The target is the lysine N-acyltransferase MbtK, from the Terrabacteria group.

Target sequence: MADLDLVHGWMHQPHVVPFWRLDLPRTELATYLTGATGDDHQDVLIGSVHGWPVSYWEVYWAQRDPLAVHYDAQPYDQGVHLLIGPPERTGRGLGRRLLSSLVAWQFARDARTTHVVAEPDIRNERVHRTFAACGFEARGEIDLPDKRALLMICDRDRLGDGRR

Starting binder sequence: MKVFTLKENFSEEDSDGKREKITPEEYQKVFEEMNKKSKEIYIYESGPDIEYALGFKDDDEEIVLELNKDGTIYKYKEKLN

The predicted pose of the binder on its target:
């Protein structure tokens, strides 16, 4: 339950609420997290730096997600959603370091994965810059049931290559 | 829920006299086993020779999988305290 309190606090932060809309009472958020962690196409993670939890992540297999009908999804494409919880940790490059590392883990867990995809809300300009800094390229806007999003894709060859 | 921890420094040479070179097939098997078992993952930022290294916490030990840019793969254990 310590994870619940932590995530609950983050979901109520003003910079998180407009995009995640999970500013719920504890019991309702617990139901969401139980569902999210029980989904066999998805992993839920807490990201930490120096032993301090700072971020919440959902990673998923794109072909088994509704996103797959909006782009030419390959069989082992993976997706990612993130938030940085503490407001004082935003805007300092932390998201870029965490995202770069987690995407590397996504590629490491399955050599068949050639793309990692993201569909951040079109309004979330900070996170667009974070994805771009990690080698994601914008591929256009898409209409999802809950939001209008910018489809962004990272090719396996673009991550970890400091030359380009 | 899993926890991943970003690690900025990687000191594999000083702490592991029992590094085991493994095949890609063995890597995948160990990864799948430890990923299912462990609730805590360490992700090491890449370096000049290392593409990435992943740690899986198991009680007071860490199982590390190191993938090098030259294609070699190592498995080893570290004591966490």
């Amino acid at each position: 339950m310590a994870d619940l309190d932590l995530v609950h606090g983050w979901m109520h932060q003003p910079h998180v609420v407009p995009f995640w809309r999970l500013d719920l009472p504890r019991t309702e958020l617990a139901t969401y997290l139980t569902g999210a962690t029980g989904d066999d196409h998805q992993d839920v993670l807490i990201g930490s730096v120096h032993g301090w939890p700072v971020s919440y992540w959902e990673v998923y297999w794109a072909q088994r997600d509704p996103l797959a009908v909006h782009y030419d999804a390959q069989p082992y494409d993976q997706g990612v959603h993130l938030l940085i919880g503490p407001p004082e940790r935003t805007g300092r490059g932390l998201g870029r370091r965490l995202l770069s590392s987690l995407v590397a883990w996504q590629f490491a867990r399955d050599a068949r994965t050639t793309h990692v995809v993201a569909e951040p809300d079109i309004r979330n300009e900070r996170v667009h810059r974070t994805f771009a800094a990690c080698g994601f390229e914008a591929r256009g806007e898409i209409d999802l049931p809950d939001k209008r999003a910018l489809l962004m894709i990272c090719d396996r060859d673009r991550l970890g290559d400091g030359r380009r | 829920m899993k926890v991943f921890t970003l690690k900025e420094n990687f000191s594999e040479e000083d702490s592991d006299g029992k590094r085991e070179k493994i095949t890609p097939e063995e890597y995948q098997k160990v990864f799948e086993e430890m990923n299912k078992k462990s609730k805590e993952i360490y992700i090491y930022e890449s370096g000049p020779d290392i593409e990435y290294a992943l740690g899986f916490k198991d009680d007071d030990e860490e199982i590390v999988l190191e993938l090098n840019k030259d294609g070699t793969i190592y498995k080893y254990k570290e004591k966490l305290n």

All structures and outcomes here are computed predictions that no experiment has verified.

## Mutant 1: E45F/Y52F

Should E45F/Y52F be considered a gain-of-binding mutant? No, it is predicted to lose binding relative to the starting design. The binder's loop residue Glu45 forms a salt bridge with the target's Arg97, whereas Phe45 only rests against Arg97 and Ser101. On the binder's third strand, Phe52 keeps Tyr52's contact with target Ala104 but not Ala108. Losing the charge pair may contribute.

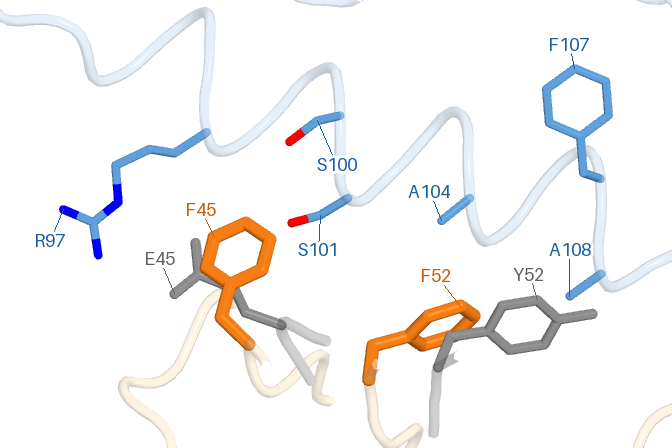
Y52F and E45F near target Arg97, Ser101, Ala104 and Ala108, with old side chains gray, new ones orange and target residues blue. Only one of the repeated predictions is pictured each time, with dashes for its possible hydrogen bonds; only those that persist from model to model count as bonds in the text.

## Mutant 2: K2P/I43V

Is K2P/I43V predicted to bind more tightly than the starting design? No, less tightly. Lys2, on the binder's first strand, makes backbone hydrogen bonds with target Val44 and Ile46. Proline has no amide hydrogen, and the Val44 bond disappears. On the second strand, shortening Ile43 to valine keeps target Ser101 within reach but gives up Leu102 and Trp105.

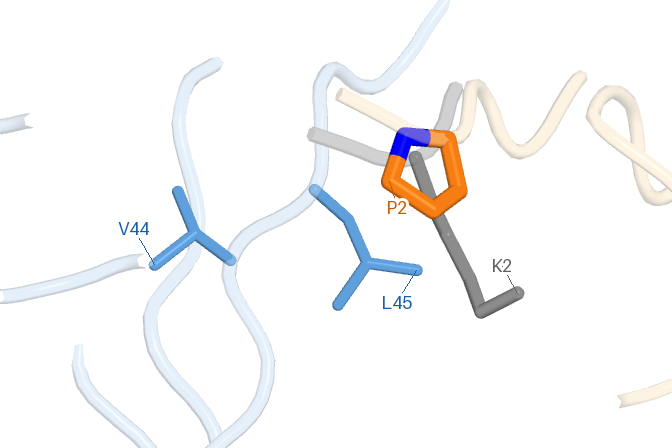
K2P beside target Val44 and Leu45.

## Mutant 3: F31M/E32N

What does F31M/E32N do to predicted binding? It greatly enhances it, and this becomes the best design so far. In the binder's helix, Phe31 lies against target Trp105 and Arg109, while Met31 lies against Ala108 and Arg109. Asn32 only grazes Arg109, where Glu32 had no lasting contact. The binder's unchanged Asn35 now touches and hydrogen-bonds to Trp105, perhaps because flexible methionine leaves it room.

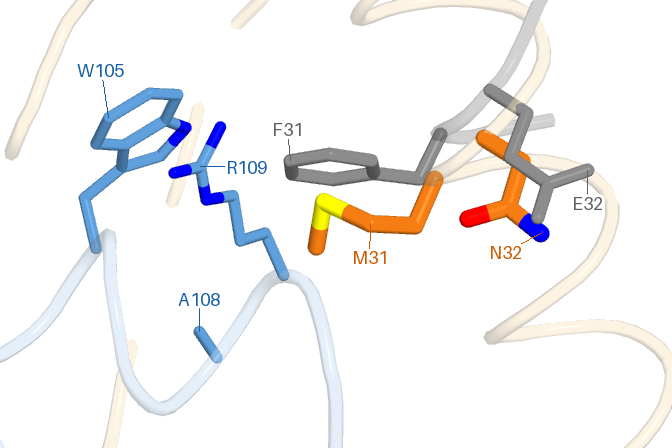
F31M and E32N near target Trp105, Ala108 and Arg109.

## Mutant 4: M1Y/F4M/I43R

Does M1Y/F4M/I43R count as a gain-of-binding mutant? No, the predicted loss is large, and no reliable bound structure emerges. Before replacement, the binder's Met1 covers a patch including target Leu33 and Ile46, Phe4 nestles among Leu45, Trp57, Leu98 and Leu102, and Ile43 meets Leu102 and Trp105. Disturbing these hydrophobic contacts together, while introducing a charge, is probably too much.

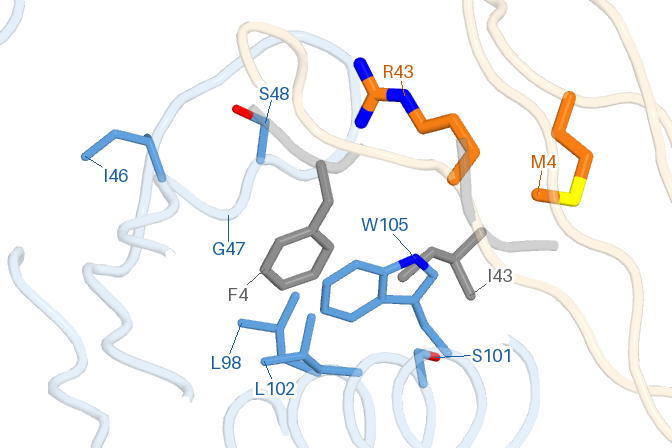
F4M and I43R laid onto the earlier design's pose, near target Ile46, Leu98, Leu102 and Trp105.

## Mutant 5: N32E/N35Q

Should N32E/N35Q bind more tightly than the best design so far? No, it is expected to bind less tightly. The binder's Glu32 finds no stable partner. Gln35 lies against target Arg109, abandoning Asn35's packing and hydrogen bond with Trp105. The shorter amide seems better placed for that indole ring.

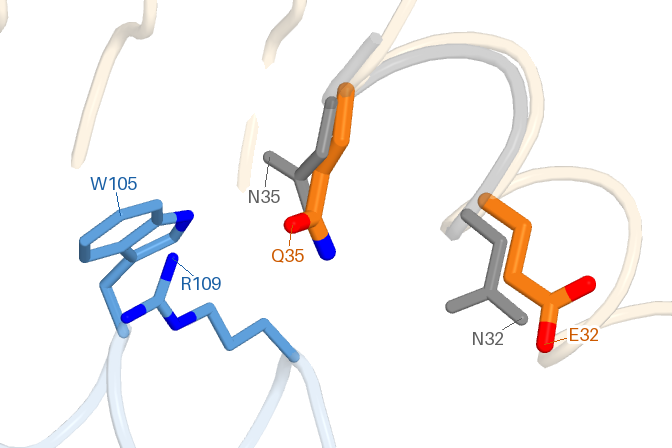
N35Q and N32E near target Trp105 and Arg109.

## Mutant 6: M1E/Y52T

How does M1E/Y52T affect modelled binding? It severely impairs it. The binder's Glu1 merely brushes the patch that Met1 covered, whose hydrophobic residues and acidic Asp3 are unlikely to welcome a carboxylate. Small Thr52 hardly reaches target Ala104, whereas Tyr52 rested on both Ala104 and Ala108.

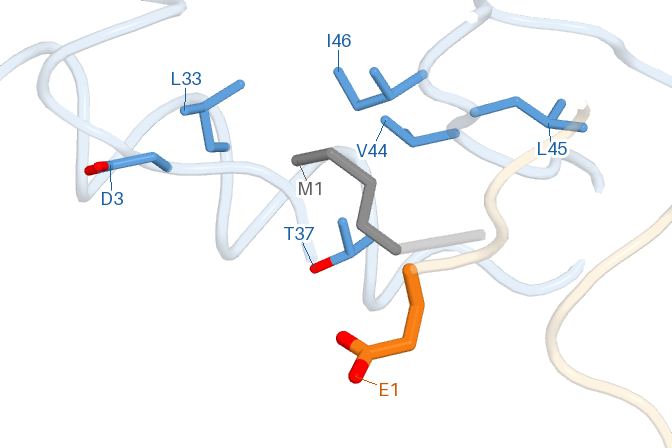
M1E near target Asp3, Leu33, Val44 and Ile46.

## Mutant 7: F4M/I41S/F56L

Is F4M/I41S/F56L a gain-of-binding mutant? No, it is predicted to lose heavily, and its placement on the target is uncertain. It removes the binder's Phe4 ring from its pocket, swaps Ile41, which leaned on target Trp105, for small polar serine, and replaces Phe56, which only skimmed Trp105. Lost hydrophobic packing is a plausible cause.

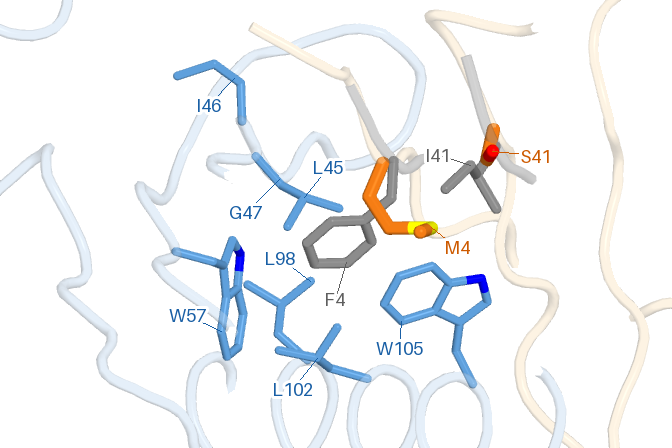
F4M and I41S near target Leu45, Trp57, Leu98, Leu102 and Trp105.

## Mutant 8: K2Y/I43M

Does K2Y/I43M hold the target more tightly than the best design so far? No, less tightly in the prediction. The binder's Tyr2 preserves the backbone pairing and adds contact with target Asp43, while Met43 keeps Ile43's partners. Elsewhere, binder Met1 trades target Leu33 for Thr37, and binder Asn35 stops packing against Trp105. These small shifts do not clearly explain the loss.

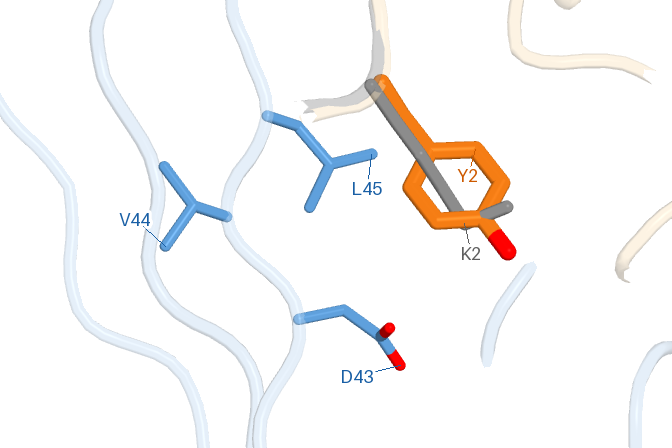
K2Y beside target Asp43, Val44 and Leu45.

## Mutant 9: F4R/I43T

What is F4R/I43T expected to do to binding? It impairs it greatly, leaving no trustworthy bound arrangement. The binder's Arg4 would bring a charge into Phe4's hydrophobic pocket, and Thr43 is smaller and more polar than the isoleucine that met target Leu102 and Trp105. Either could be costly.

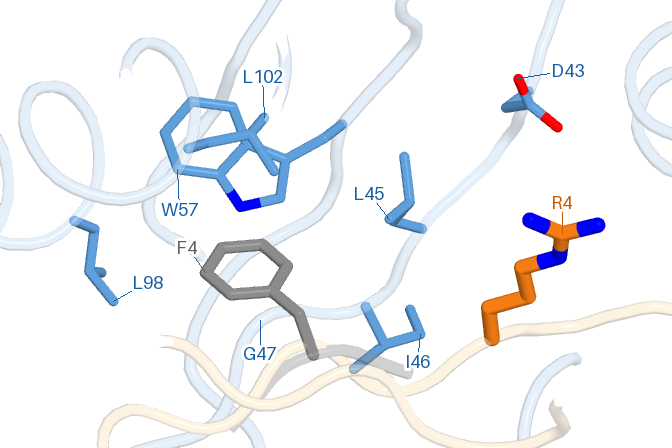
F4R laid onto the earlier design's pose, near target Leu45, Trp57, Leu98 and Leu102.

## Mutant 10: K2W/I43S/E45S

Should K2W/I43S/E45S be classed as gaining binding? No, the computed loss is large. The binder's Trp2 adds contacts with target Asp43 and Trp105, and Ser43 hydrogen-bonds to Ser101. However, Ile43's hydrophobic packing and Glu45's salt bridge vanish, and binder Phe4 slips away from target Leu45 and Trp57. The new contacts apparently cannot compensate.

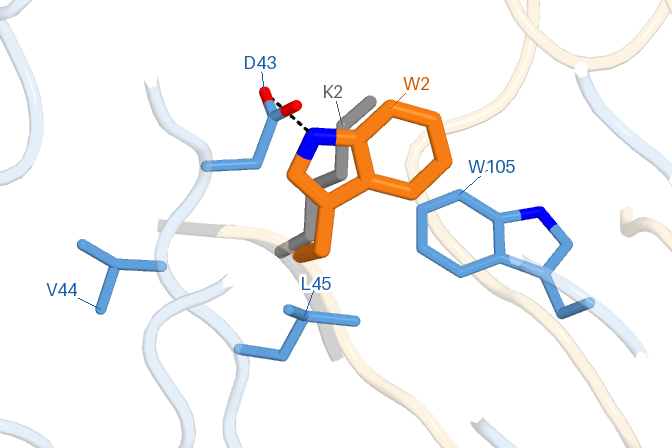
K2W near target Asp43, Val44, Leu45 and Trp105.

## Mutant 11: F4Y/Q28F

Is F4Y/Q28F modelled as binding more tightly than the best design so far? No, far less tightly. The binder's Tyr4 keeps most of Phe4's contacts and hydrogen-bonds to the backbone of target Leu98, though burying a hydroxyl may carry a cost. In the helix, Phe28 touches target Ala111 but cannot make Gln28's hydrogen bond to the Arg109 backbone. Binder Tyr27 also loses its bond to the Ala108 backbone.

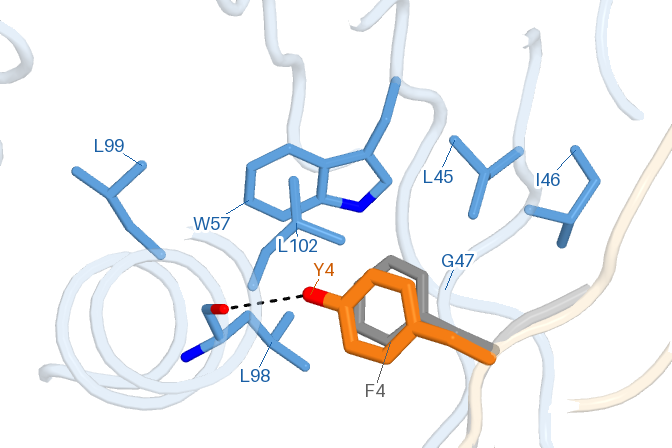
F4Y among target Leu45, Trp57, Leu98 and Leu102.

## Mutant 12: V3H/D14G/I63V

What effect does V3H/D14G/I63V have on predicted binding? It enhances it, and all three replacements carry forward. On the binder's first strand, Val3 scarcely meets the target, whereas His3 hydrogen-bonds to target Asp3 and rests on Ile46. Binder positions 14 and 63 have no consistent target contact before or after, so histidine is the likeliest contributor, although it is not tested alone.

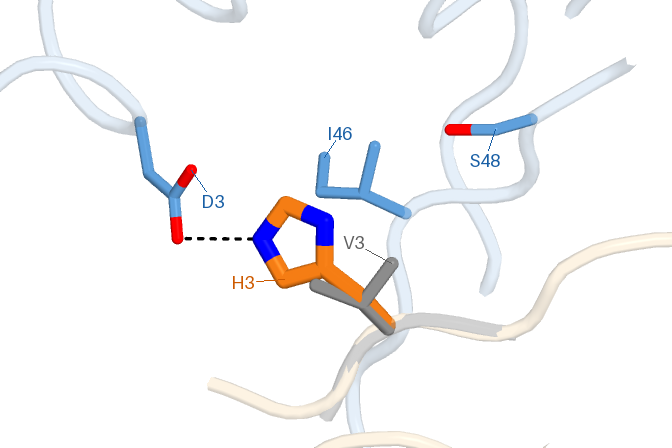
V3H near target Asp3, Ile46 and Ser48.

## Mutant 13: N35Y/E45Q

Does N35Y/E45Q qualify as a gain-of-binding mutant? No, it is expected to lose binding. The binder's Tyr35 still touches target Trp105 but hydrogen-bonds to Asp43 instead, and uncharged Gln45 gives up the Arg97 salt bridge. Binder Lys2 also loses its backbone bond with target Val44, suggesting a disturbed strand pairing.

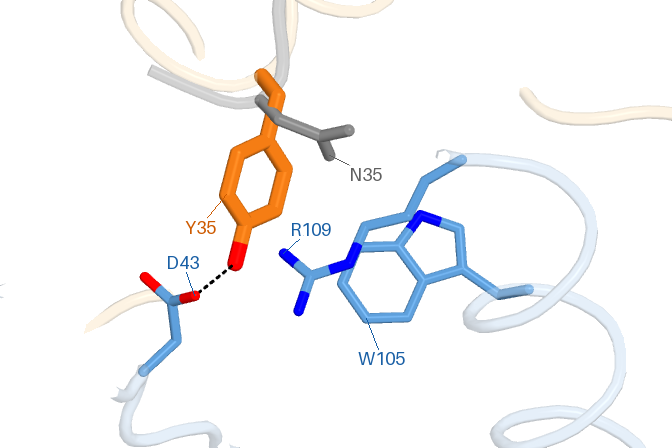
N35Y near target Asp43, Trp105 and Arg109.

## Mutant 14: K2I/H3K/T5N

Would K2I/H3K/T5N bind more tightly than the best design so far? No, weaker binding is predicted. The binder's Ile2 maintains the backbone pairing, and Asn5, like Thr5, only brushes target Ser48. Lys3, despite its positive charge, does not reproduce His3's bond to target Asp3 and hardly meets Ile46. Binder Asn35 also lets go of Trp105.

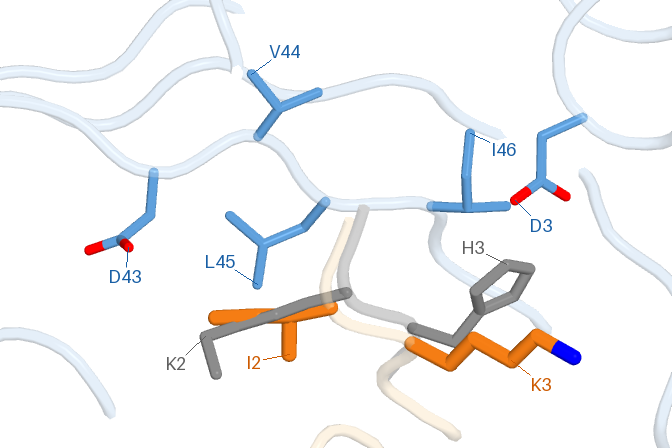
K2I and H3K near target Asp3, Asp43, Leu45 and Ile46.

## Mutant 15: H3V/M31F

What does H3V/M31F do to computed binding? It impairs it. Both binder positions revert to their starting residues. Val3 forfeits the bond to target Asp3, and Phe31 returns to Trp105 while binder Asn35 loses its hold there. This supports the idea that the phenyl ring competes with Asn35.

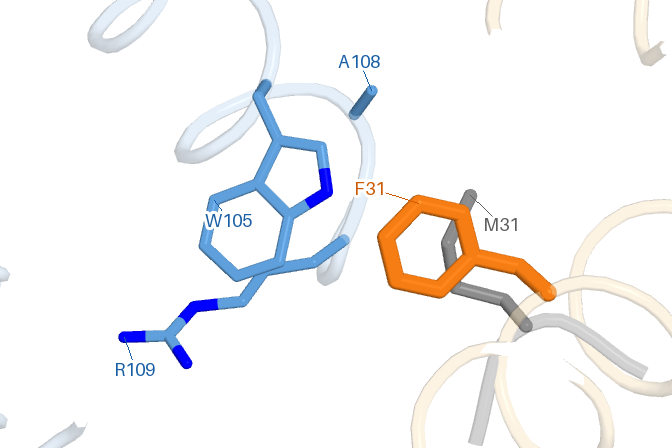
M31F near target Trp105, Ala108 and Arg109.

## Mutant 16: S46P/Y52L

Should S46P/Y52L be considered a gain-of-binding mutant? Yes, it is predicted to gain binding, and both replacements are kept. In a binder loop, Pro46 rests against target Arg163, where Ser46 had no regular partner, and may also stiffen the loop. Leu52 retains target Ala104 but sheds Tyr52's contacts with Phe107 and Ala108 and its hydrogen bond to Arg156. The contacts alone do not explain the net gain.

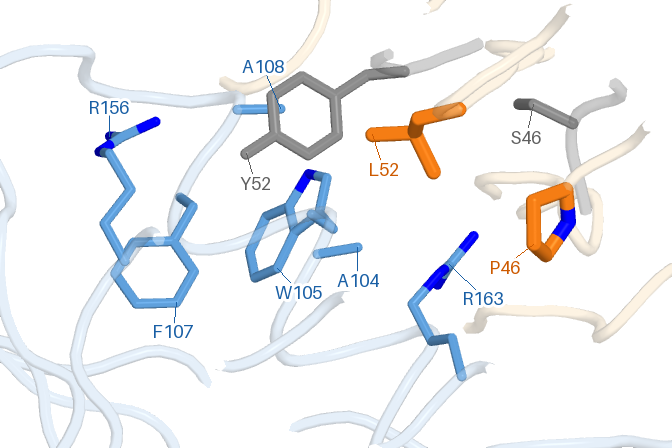
Y52L and S46P near target Ala104, Phe107, Ala108, Arg156 and Arg163.

## Mutant 17: D16K/E51L/L54F

Is D16K/E51L/L54F expected to bind more tightly than the best design so far? No, less tightly. Binder position 16 makes no lasting target contact either way. On the third strand, Leu51 lacks the hydrogen bond that Glu51's backbone made with target Arg163. Phe54 extends beyond Leu54's partner, Trp105, to Ala104 and Ala108, possibly displacing binder Leu52, which loses Ala104.

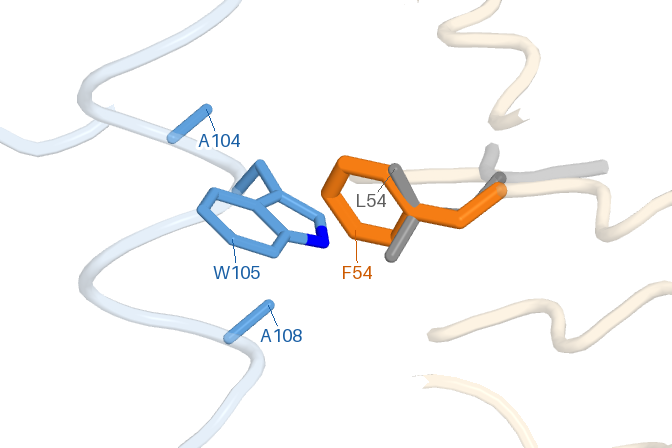
L54F near target Ala104, Trp105 and Ala108.

## What the target wants

The best design overall is mutant 16, carrying V3H/D14G/F31M/E32N/S46P/Y52L/I63V. It is predicted to bind far better than the start, with a confidently modelled interface.

Final binder sequence: MKHFTLKENFSEEGSDGKREKITPEEYQKVMNEMNKKSKEIYIYEPGPDIELALGFKDDDEEVVLELNKDGTIYKYKEKLN

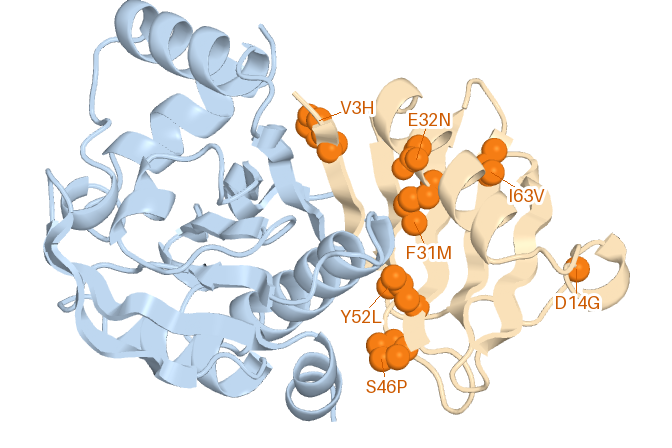
The final complex, with the target pale blue, the binder pale orange and side chains that differ from the start as orange spheres.

The predictions favor a binder strand whose positions 2, 4 and 6 pair backbone to backbone with target Val44, Ile46 and Ser48. Along it, they favor hydrophobic Met1, His3 facing target Asp3, and Phe4 in the pocket lined by Leu45, Trp57, Leu98 and Leu102.

Around target Trp105, they favor aliphatic binder residues (Ile41, Ile43 and Leu54) and the short amide of Asn35, with flexible Met31 nearby. The binder's Tyr27 and Gln28 supply hydrogen bonds to the target backbone, acidic Glu8 and Glu45 pair with target Arg97, and Pro46 and Leu52 meet target Arg163 and Ala104.

Because replacements come in groups, individual blame remains an inference. Still, the predictions argue against replacing the binder's Phe4 or Ile43, putting proline in the paired strand, adding charge at hydrophobic sites, removing Glu45's charge, or crowding Asn35 away from target Trp105.